Side-chain swaps in a nanobody against a response regulator

The target was a response regulator from Bacteroidota, possibly a single domain of it: MRTILLLEDDDAIREVIHLILEEENYNVISFRTVSDFSERDKSINADLFLLDVMLPDGSGLDVCEQIKSVQSTPILVMSAHASLKDIQSKCRPSNFIQKPFDIENLLKQIKAHLVQ

The starting nanobody, numbered sequentially rather than by an antibody scheme: EVQLVESGGGVVQPGGSLRLSCAASGFTFSSRIMYWYRQAAGIERELIAAISSSGNTRYVDSVKGRFTISRDNSENTMYLQMNSLRAEDTGLYYCATLENVNLYTVAKYWGQGTLVTVSS

Here is the predicted structure of the unmutated complex.
């Protein structure tokens, strides 16, 4: 079972994404803030990170940069307003997902980065 | 056509309990993710709980541990058991489902709502 770490501060969006990914047989661990994410149990092996850009206590792009400094795990970044160029200049995620998006596209992106 | 009818709302004292029901028709209930939302006066509807077709459940933090969502696919009915009710739980409660799988248009179909009033 593949493990996805989700960082999203909106309660509704976070809980719905969590539920849908569980339905697809992923193990999901979700976080509301950069701080909670940073204090996570690092013994958990993540197969993919799913990060929102706008968080109450920081930026998902800084989190992306930090993750890439220590591991090669796929990172998908979700943003309403960031251009691909802006995201790539701060962090080079595996892909970028522009909000609003449908769940089929999200699942397709996740599957594409976990098929190996 | 999709129809959702909520019932079970009422007036209860703080610490009390209520059980809401949502009767569904016009779609394949057993294959749909179902949602409970609530709306306090002057505030937009907010998600409070969701239940998947396989029975997995998620809750927002404000109701976790106090509310339980459940479904009976043979009766095309969803339930919300609300315990340890608080004044801030007062509002109009809606059941909902979506037509397509678009996260940002999650609740495309709504019932008329059932009113819950928590007052001393």
């Amino acid at each position: 079972m593949r493990t996805i770490l989700l960082l999203e501060d909106d309660d509704a969006i976070r809980e719905v994404i969590h539920l849908i990914l569980e339905e697809e047989n992923y193990n999901v661990i979700s976080f509301r803030t950069v701080s909670d994410f940073s204090e996570r149990d690092k013994s958990i092996n993540a197969d993919l990170f799913l990060l929102d850009v706008m968080l109450p206590d920081g930026s998902g792009l800084d989190v992306c940069e930090q993750i890439k400094s220590v591991q090669s795990t796929p990172i998908l970044v979700m943003s309403a307003h960031a251009s691909l160029k802006d995201i790539q200049s701060k962090c080079r995620p595996s892909n970028f997902i522009q909000k609003p998006f449908d769940i089929e596209n999200l699942l397709k992106q996740i599957k594409a980065h976990l098929v190996q | 056509e999709v129809q959702l009818v909520e019932s079970g709302g009422g007036v209860v004292q703080p610490g009390g309990s209520l059980r809401l029901s949502c009767a569904a028709s016009g779609f394949t209930f057993s294959s749909r993710i179902m949602y409970w939302y609530r709306q306090a006066a002057g505030i937009e509807r907010e998600l409070i709980a969701a239940i998947s077709s396989s029975g997995n459940t998620r809750y927002v933090d404000s109701v976790k541990g106090r509310f339980t969502i459940s479904r009976d696919n043979s009766e095309n009915t969803m339930y919300l058991q609300m315990n340890s009710l608080r004044a801030e739980d007062t509002g109009l409660y809606y059941c909902a489902t979506l037509e397509n799988v678009n996260l940002y248009t999650v609740a495309k179909y709504w019932g008329q709502g059932t009113l819950v009033t928590v007052s001393s």

All structures and binding outcomes here came from computation, not experiment.

1. The first variant combined S53R, S54H and R58K in the nanobody's CDR2. Both serines had hydrogen-bonded to target E23, while R58 lay against target E15, H18 and L19, with a salt bridge to E15 and a hydrogen bond to H18. The variant scored below the parent sequence, here the starting nanobody. Positions 53 and 54 lost their hydrogen bonds, and K58 paired with target E22 instead of E15. These changes probably hurt, although contacts also shifted elsewhere.

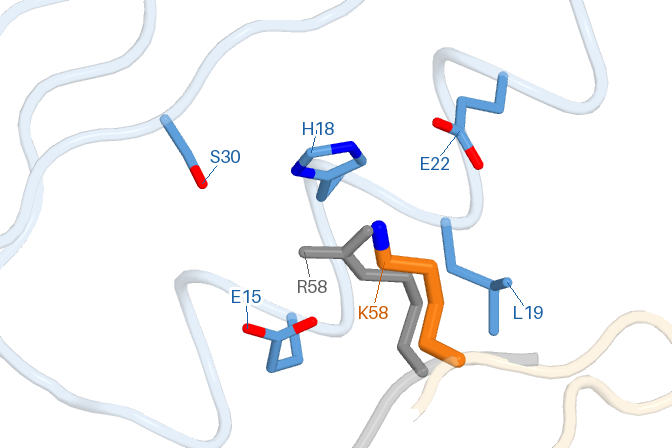
R58K near target E15, H18, L19 and E22, with the old side chain gray, the new one orange and target residues blue. Dashes in these pictures mark polar contacts in a single prediction; the text follows the consensus of the predictions, so the two can differ.

2. E99K reversed the charge of a CDR3 residue that had no stable contact with the target. It came out behind in the prediction. The lysine found no partner either, so the contacts left this result unexplained.

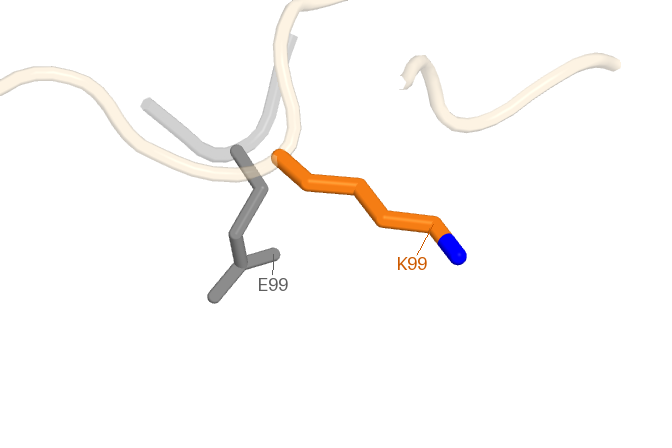
E99K, with the old binder overlaid on the new pose and no target residue close enough to draw.

3. Y104F removed the hydroxyl from a CDR3 ring that rested against target I13, K99, P100 and F101. This variant scored below the parent sequence. Phenylalanine kept those neighbours and added a backbone hydrogen bond to target F101, but binder L103 lost touch with target V16. The swap may have changed how the loop sat.

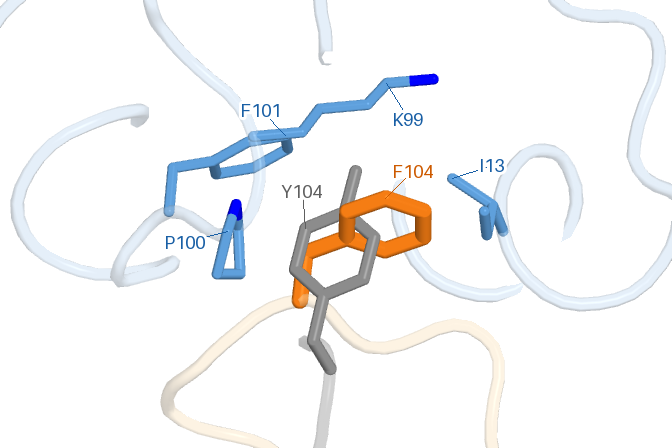
Y104F beside target I13, K99, P100 and F101.

4. Y35G in CDR1 came with R58Q and Y59N in CDR2. Y35 had touched target V16, R58 had bridged to target E15, and Y59 had only grazed that glutamate. The prediction put this variant far behind. It could not be placed reliably on the target; losing two rings and a positive charge plausibly removed too much support.

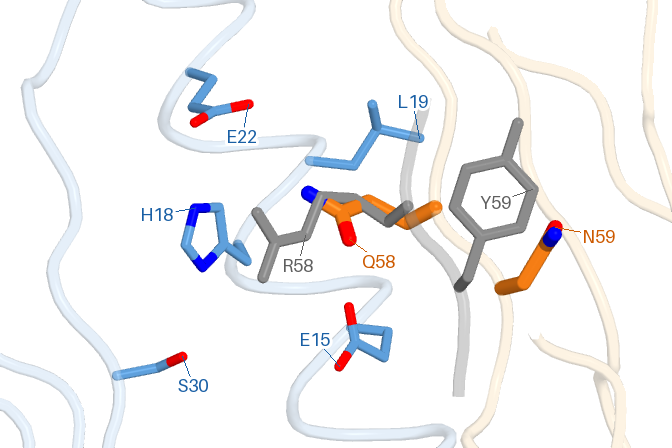
R58Q and Y59N, with target E15, H18, L19 and E22.

5. S54R in CDR2 accompanied L103I and Y104F in CDR3. S54 had bonded to target E23, L103 had touched target V16 and I17, and Y104 had met target I13 and K99 to F101. The variant scored about level with the parent sequence, which was retained. R54 formed a salt bridge to target E23, the isoleucine additionally reached target F101 and I103, and F104 lost target I13 and F101. Gains and losses may have cancelled.

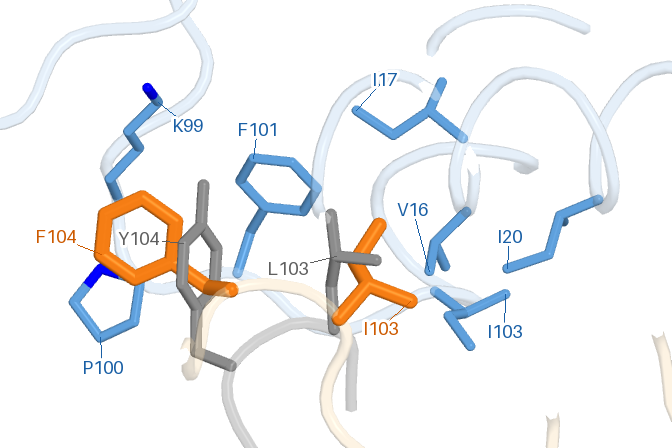
L103I and Y104F among target V16, I17, K99, P100, F101 and I103.

6. I33F in CDR1 was combined with E99K and L103I. I33 had touched target I20, L103 had touched target V16 and I17, and E99 had no regular partner. This variant came out ahead in the prediction and became the parent sequence. F33 spread across target L19, I20 and E23, while binder I103 added target F101 and I103; binder K99 remained unengaged. Broader hydrophobic packing was the likely benefit, though no single swap could be credited.

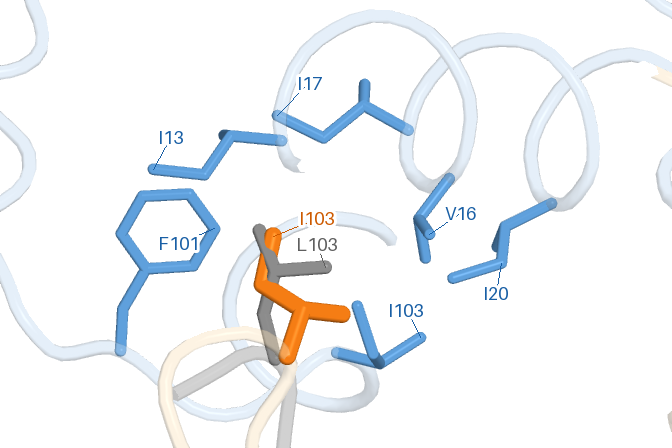
L103I among target V16, I17, F101 and I103.

7. Y104F was made alone in the new parent sequence, where the tyrosine still met target I13, K99, P100 and F101. It scored below that parent. The ring gained target I17 and lost target K99. The hydroxyl may have helped orient it, since a polar tip tends to favor the wetter edge of a hydrophobic patch.

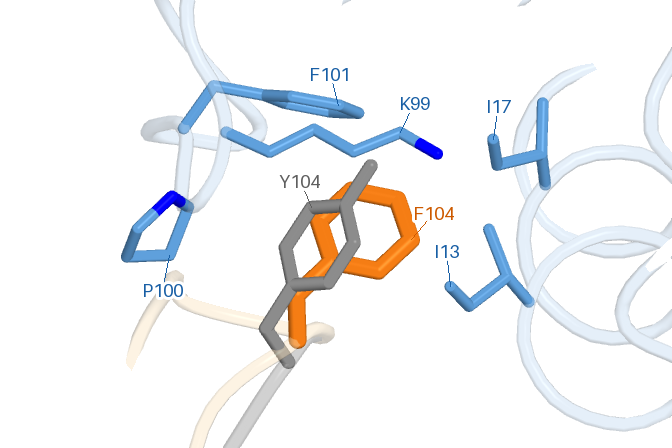
Y104F with target I13, I17, K99, P100 and F101.

8. L98S put a small polar residue in place of a CDR3 leucine with no lasting target contact. The swap scored above the parent sequence and was carried forward. Serine made no steady contact either, and binder I103 lost its contact with target I103. The contacts did not explain the gain; an effect on loop shape was possible.

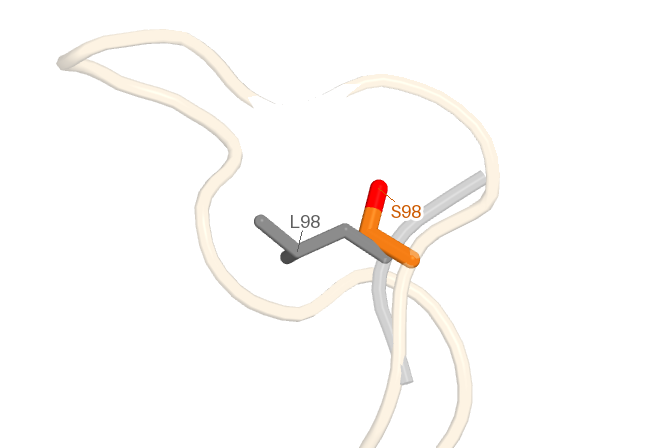
L98S, with no target residue near enough to show.

9. The next variant carried F33Y, I51L and S53D. F33 had covered target L19, I20 and E23; in CDR2, I51 had brushed target L19 and S53 had bonded to target E23. It came out behind in the prediction. Y33 kept only target L19, L51 remained marginal, and binder S54 lost its backbone bond to target E23. D53 placed a negative charge beside that glutamate, so repulsion and reduced packing probably both contributed.

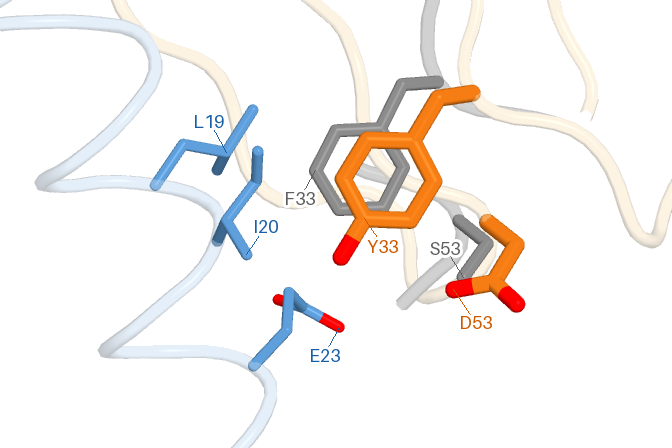
F33Y and S53D near target L19, I20 and E23.

10. F33S and R58Y replaced the ring over target L19, I20 and E23 and the arginine bonded to target E15 and H18. Together they scored far below the parent sequence. No dependable binding arrangement emerged, perhaps because two holds on the same helix were removed at once.

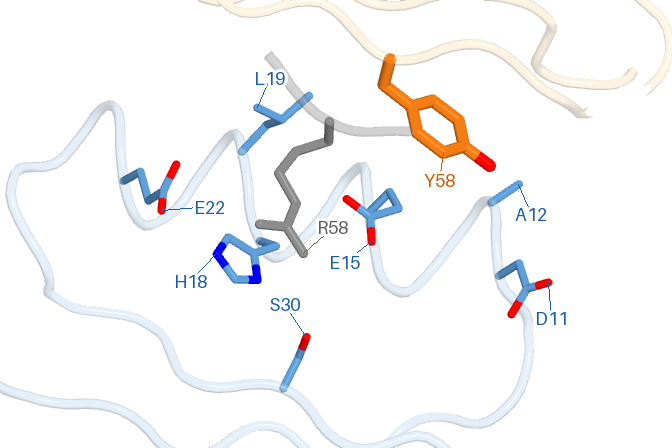
R58Y, with target E15, H18, L19 and E22.

11. F33G removed that same ring, while N56R replaced a CDR2 asparagine hydrogen-bonded to target E23. In the prediction, the pair came out far behind. R56 touched target E22 and formed a salt bridge to target E23, but G33 had no stable contact. The new charge pair apparently could not make up for the missing ring or glycine's added flexibility.

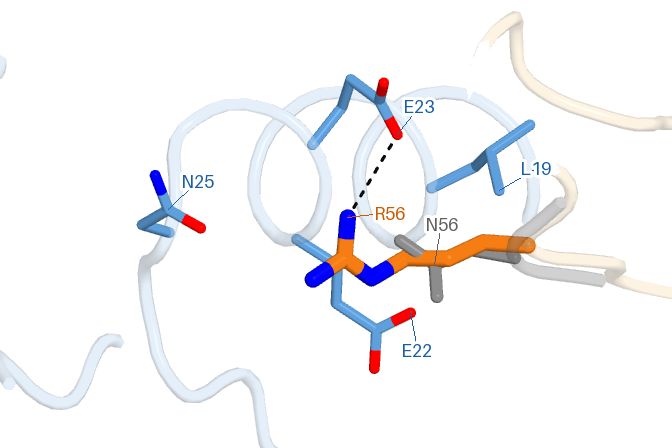
N56R near target L19, E22, E23 and N25.

12. S31K in CDR1 and A107P in CDR3 changed two residues without persistent target contacts. The variant scored above the parent sequence and replaced it. Neither new residue engaged the target, but binder I103 now reached target I20. Proline may have stiffened the loop, and lysine may have suited the acidic target surface; their effects were not separated.

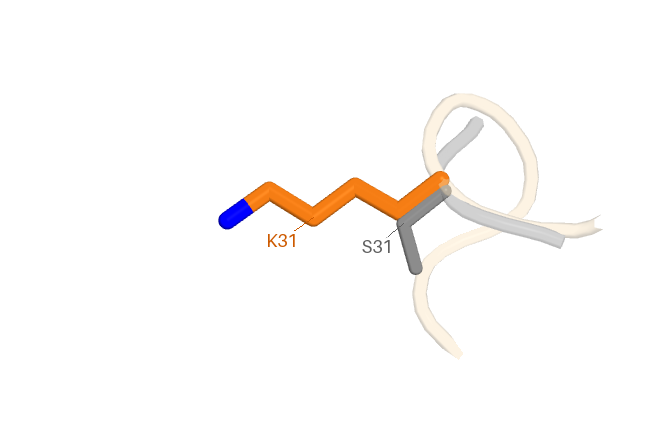
S31K, with no target residue within drawing range.

13. S52N, S53K and R58S all fell in CDR2. Both serines had bonded to target E23, S52 also touching target L19, and R58 had held target E15 and H18. This combination scored below the parent sequence. N52 and the K53 backbone still bonded to target E23, but binder N56 no longer did. S58 bonded to the backbone of target E15, giving up the salt bridge and target H18, which was a likely cost.

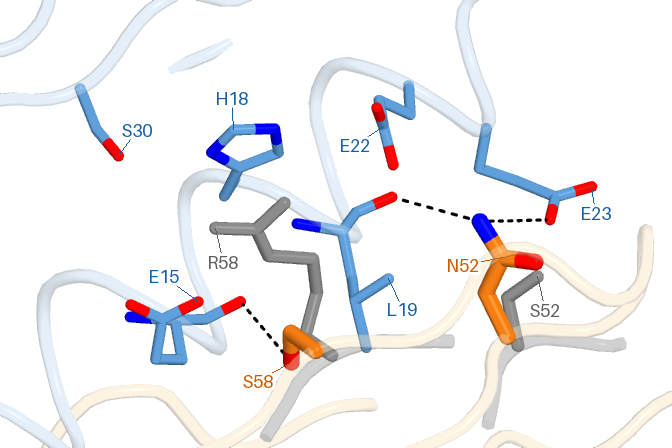
R58S and S52N beside target E15, H18, L19 and E23.

14. A50V enlarged a CDR2 residue that had just grazed target L19, and R58T shortened the side chain spanning target E15, H18 and L19. The variant came out far behind in the prediction. V50 made fuller contact with target L19, and T58 hydrogen-bonded to target E15 but missed target H18. Losing arginine's charge and reach probably outweighed the added packing.

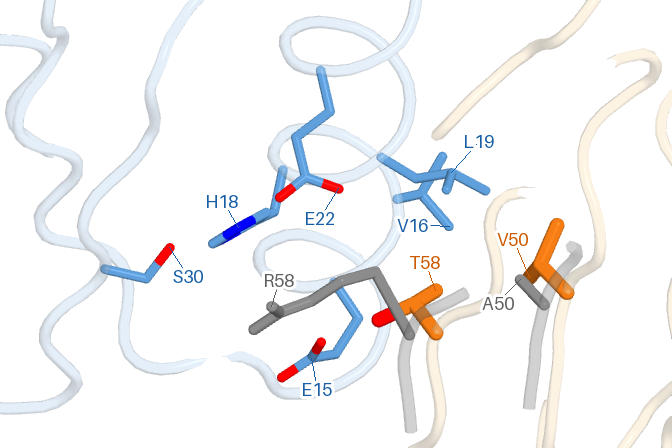
R58T and A50V near target E15, V16, H18 and L19.

15. R58H changed only the arginine that bonded to target E15 and H18. It scored far below the parent sequence. Histidine touched target E15, H18, L19 and E22 and hydrogen-bonded to both glutamates, but formed no salt bridge. Elsewhere, binder D61 paired with target R14, and binder F33 lost target I20. A shorter, mostly neutral side chain seemed a poor substitute despite its many contacts.

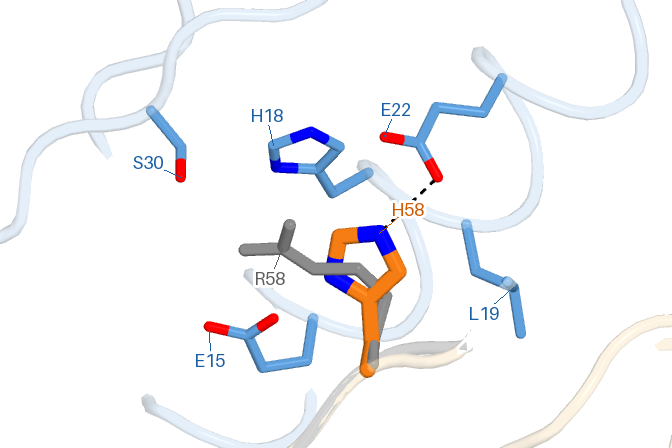
R58H among target E15, H18, L19 and E22.

16. T57W and R58L in CDR2 were joined by I103M in CDR3. T57 had skimmed target L19, R58 had bridged to target E15, and binder I103 had nestled against target I17, I20 and F101. The prediction left this variant far behind. Its placement was too uncertain to read contacts from, though losing the arginine was again a plausible cause.

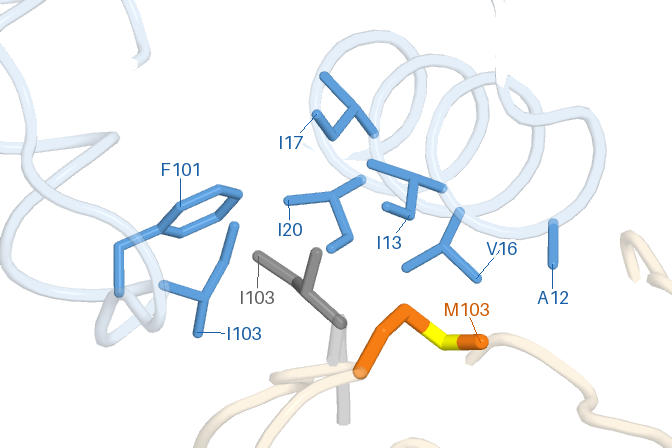
I103M, with target V16, I17, I20, F101 and I103.

The best design overall was variant 12, which carried S31K, I33F, L98S, E99K, L103I and A107P and came out far ahead of the start in the prediction: EVQLVESGGGVVQPGGSLRLSCAASGFTFSKRFMYWYRQAAGIERELIAAISSSGNTRYVDSVKGRFTISRDNSENTMYLQMNSLRAEDTGLYYCATSKNVNIYTVPKYWGQGTLVTVSS

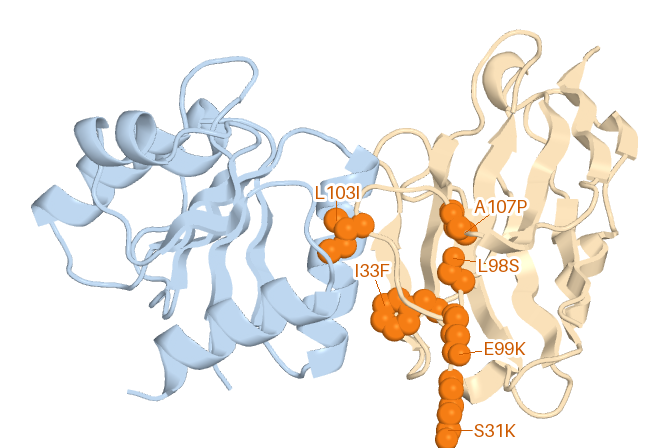
The final complex, with the target pale blue, the binder pale orange and side chains that differ from the start as orange spheres.

Against this target, the predictions favored a binder that met both the acidic and the hydrophobic residues of the helix bearing E15, L19, I20 and E23. Binder position 58 did best as arginine, which paired with target E15 while bonding to target H18. Every variant lacking it fell behind, although only histidine was tested alone. Small, neutral hydrogen-bond donors at binder positions 52, 53, 54 and 56 suited target E23.

For packing, the predictions favored binder F33 over target L19 and I20 together with binder I103 against target I17, I20 and F101, with binder V101 alongside. At binder position 104, beside target I13 and K99 to F101, they preferred tyrosine to phenylalanine. Loop positions without direct contacts also mattered, as L98S and the S31K and A107P pair showed. The clearest changes to avoid were replacing binder R58 and removing the Y104 hydroxyl; on the evidence of combined swaps, the predictions also disfavored a tiny side chain at binder position 33 and an acid next to target E23.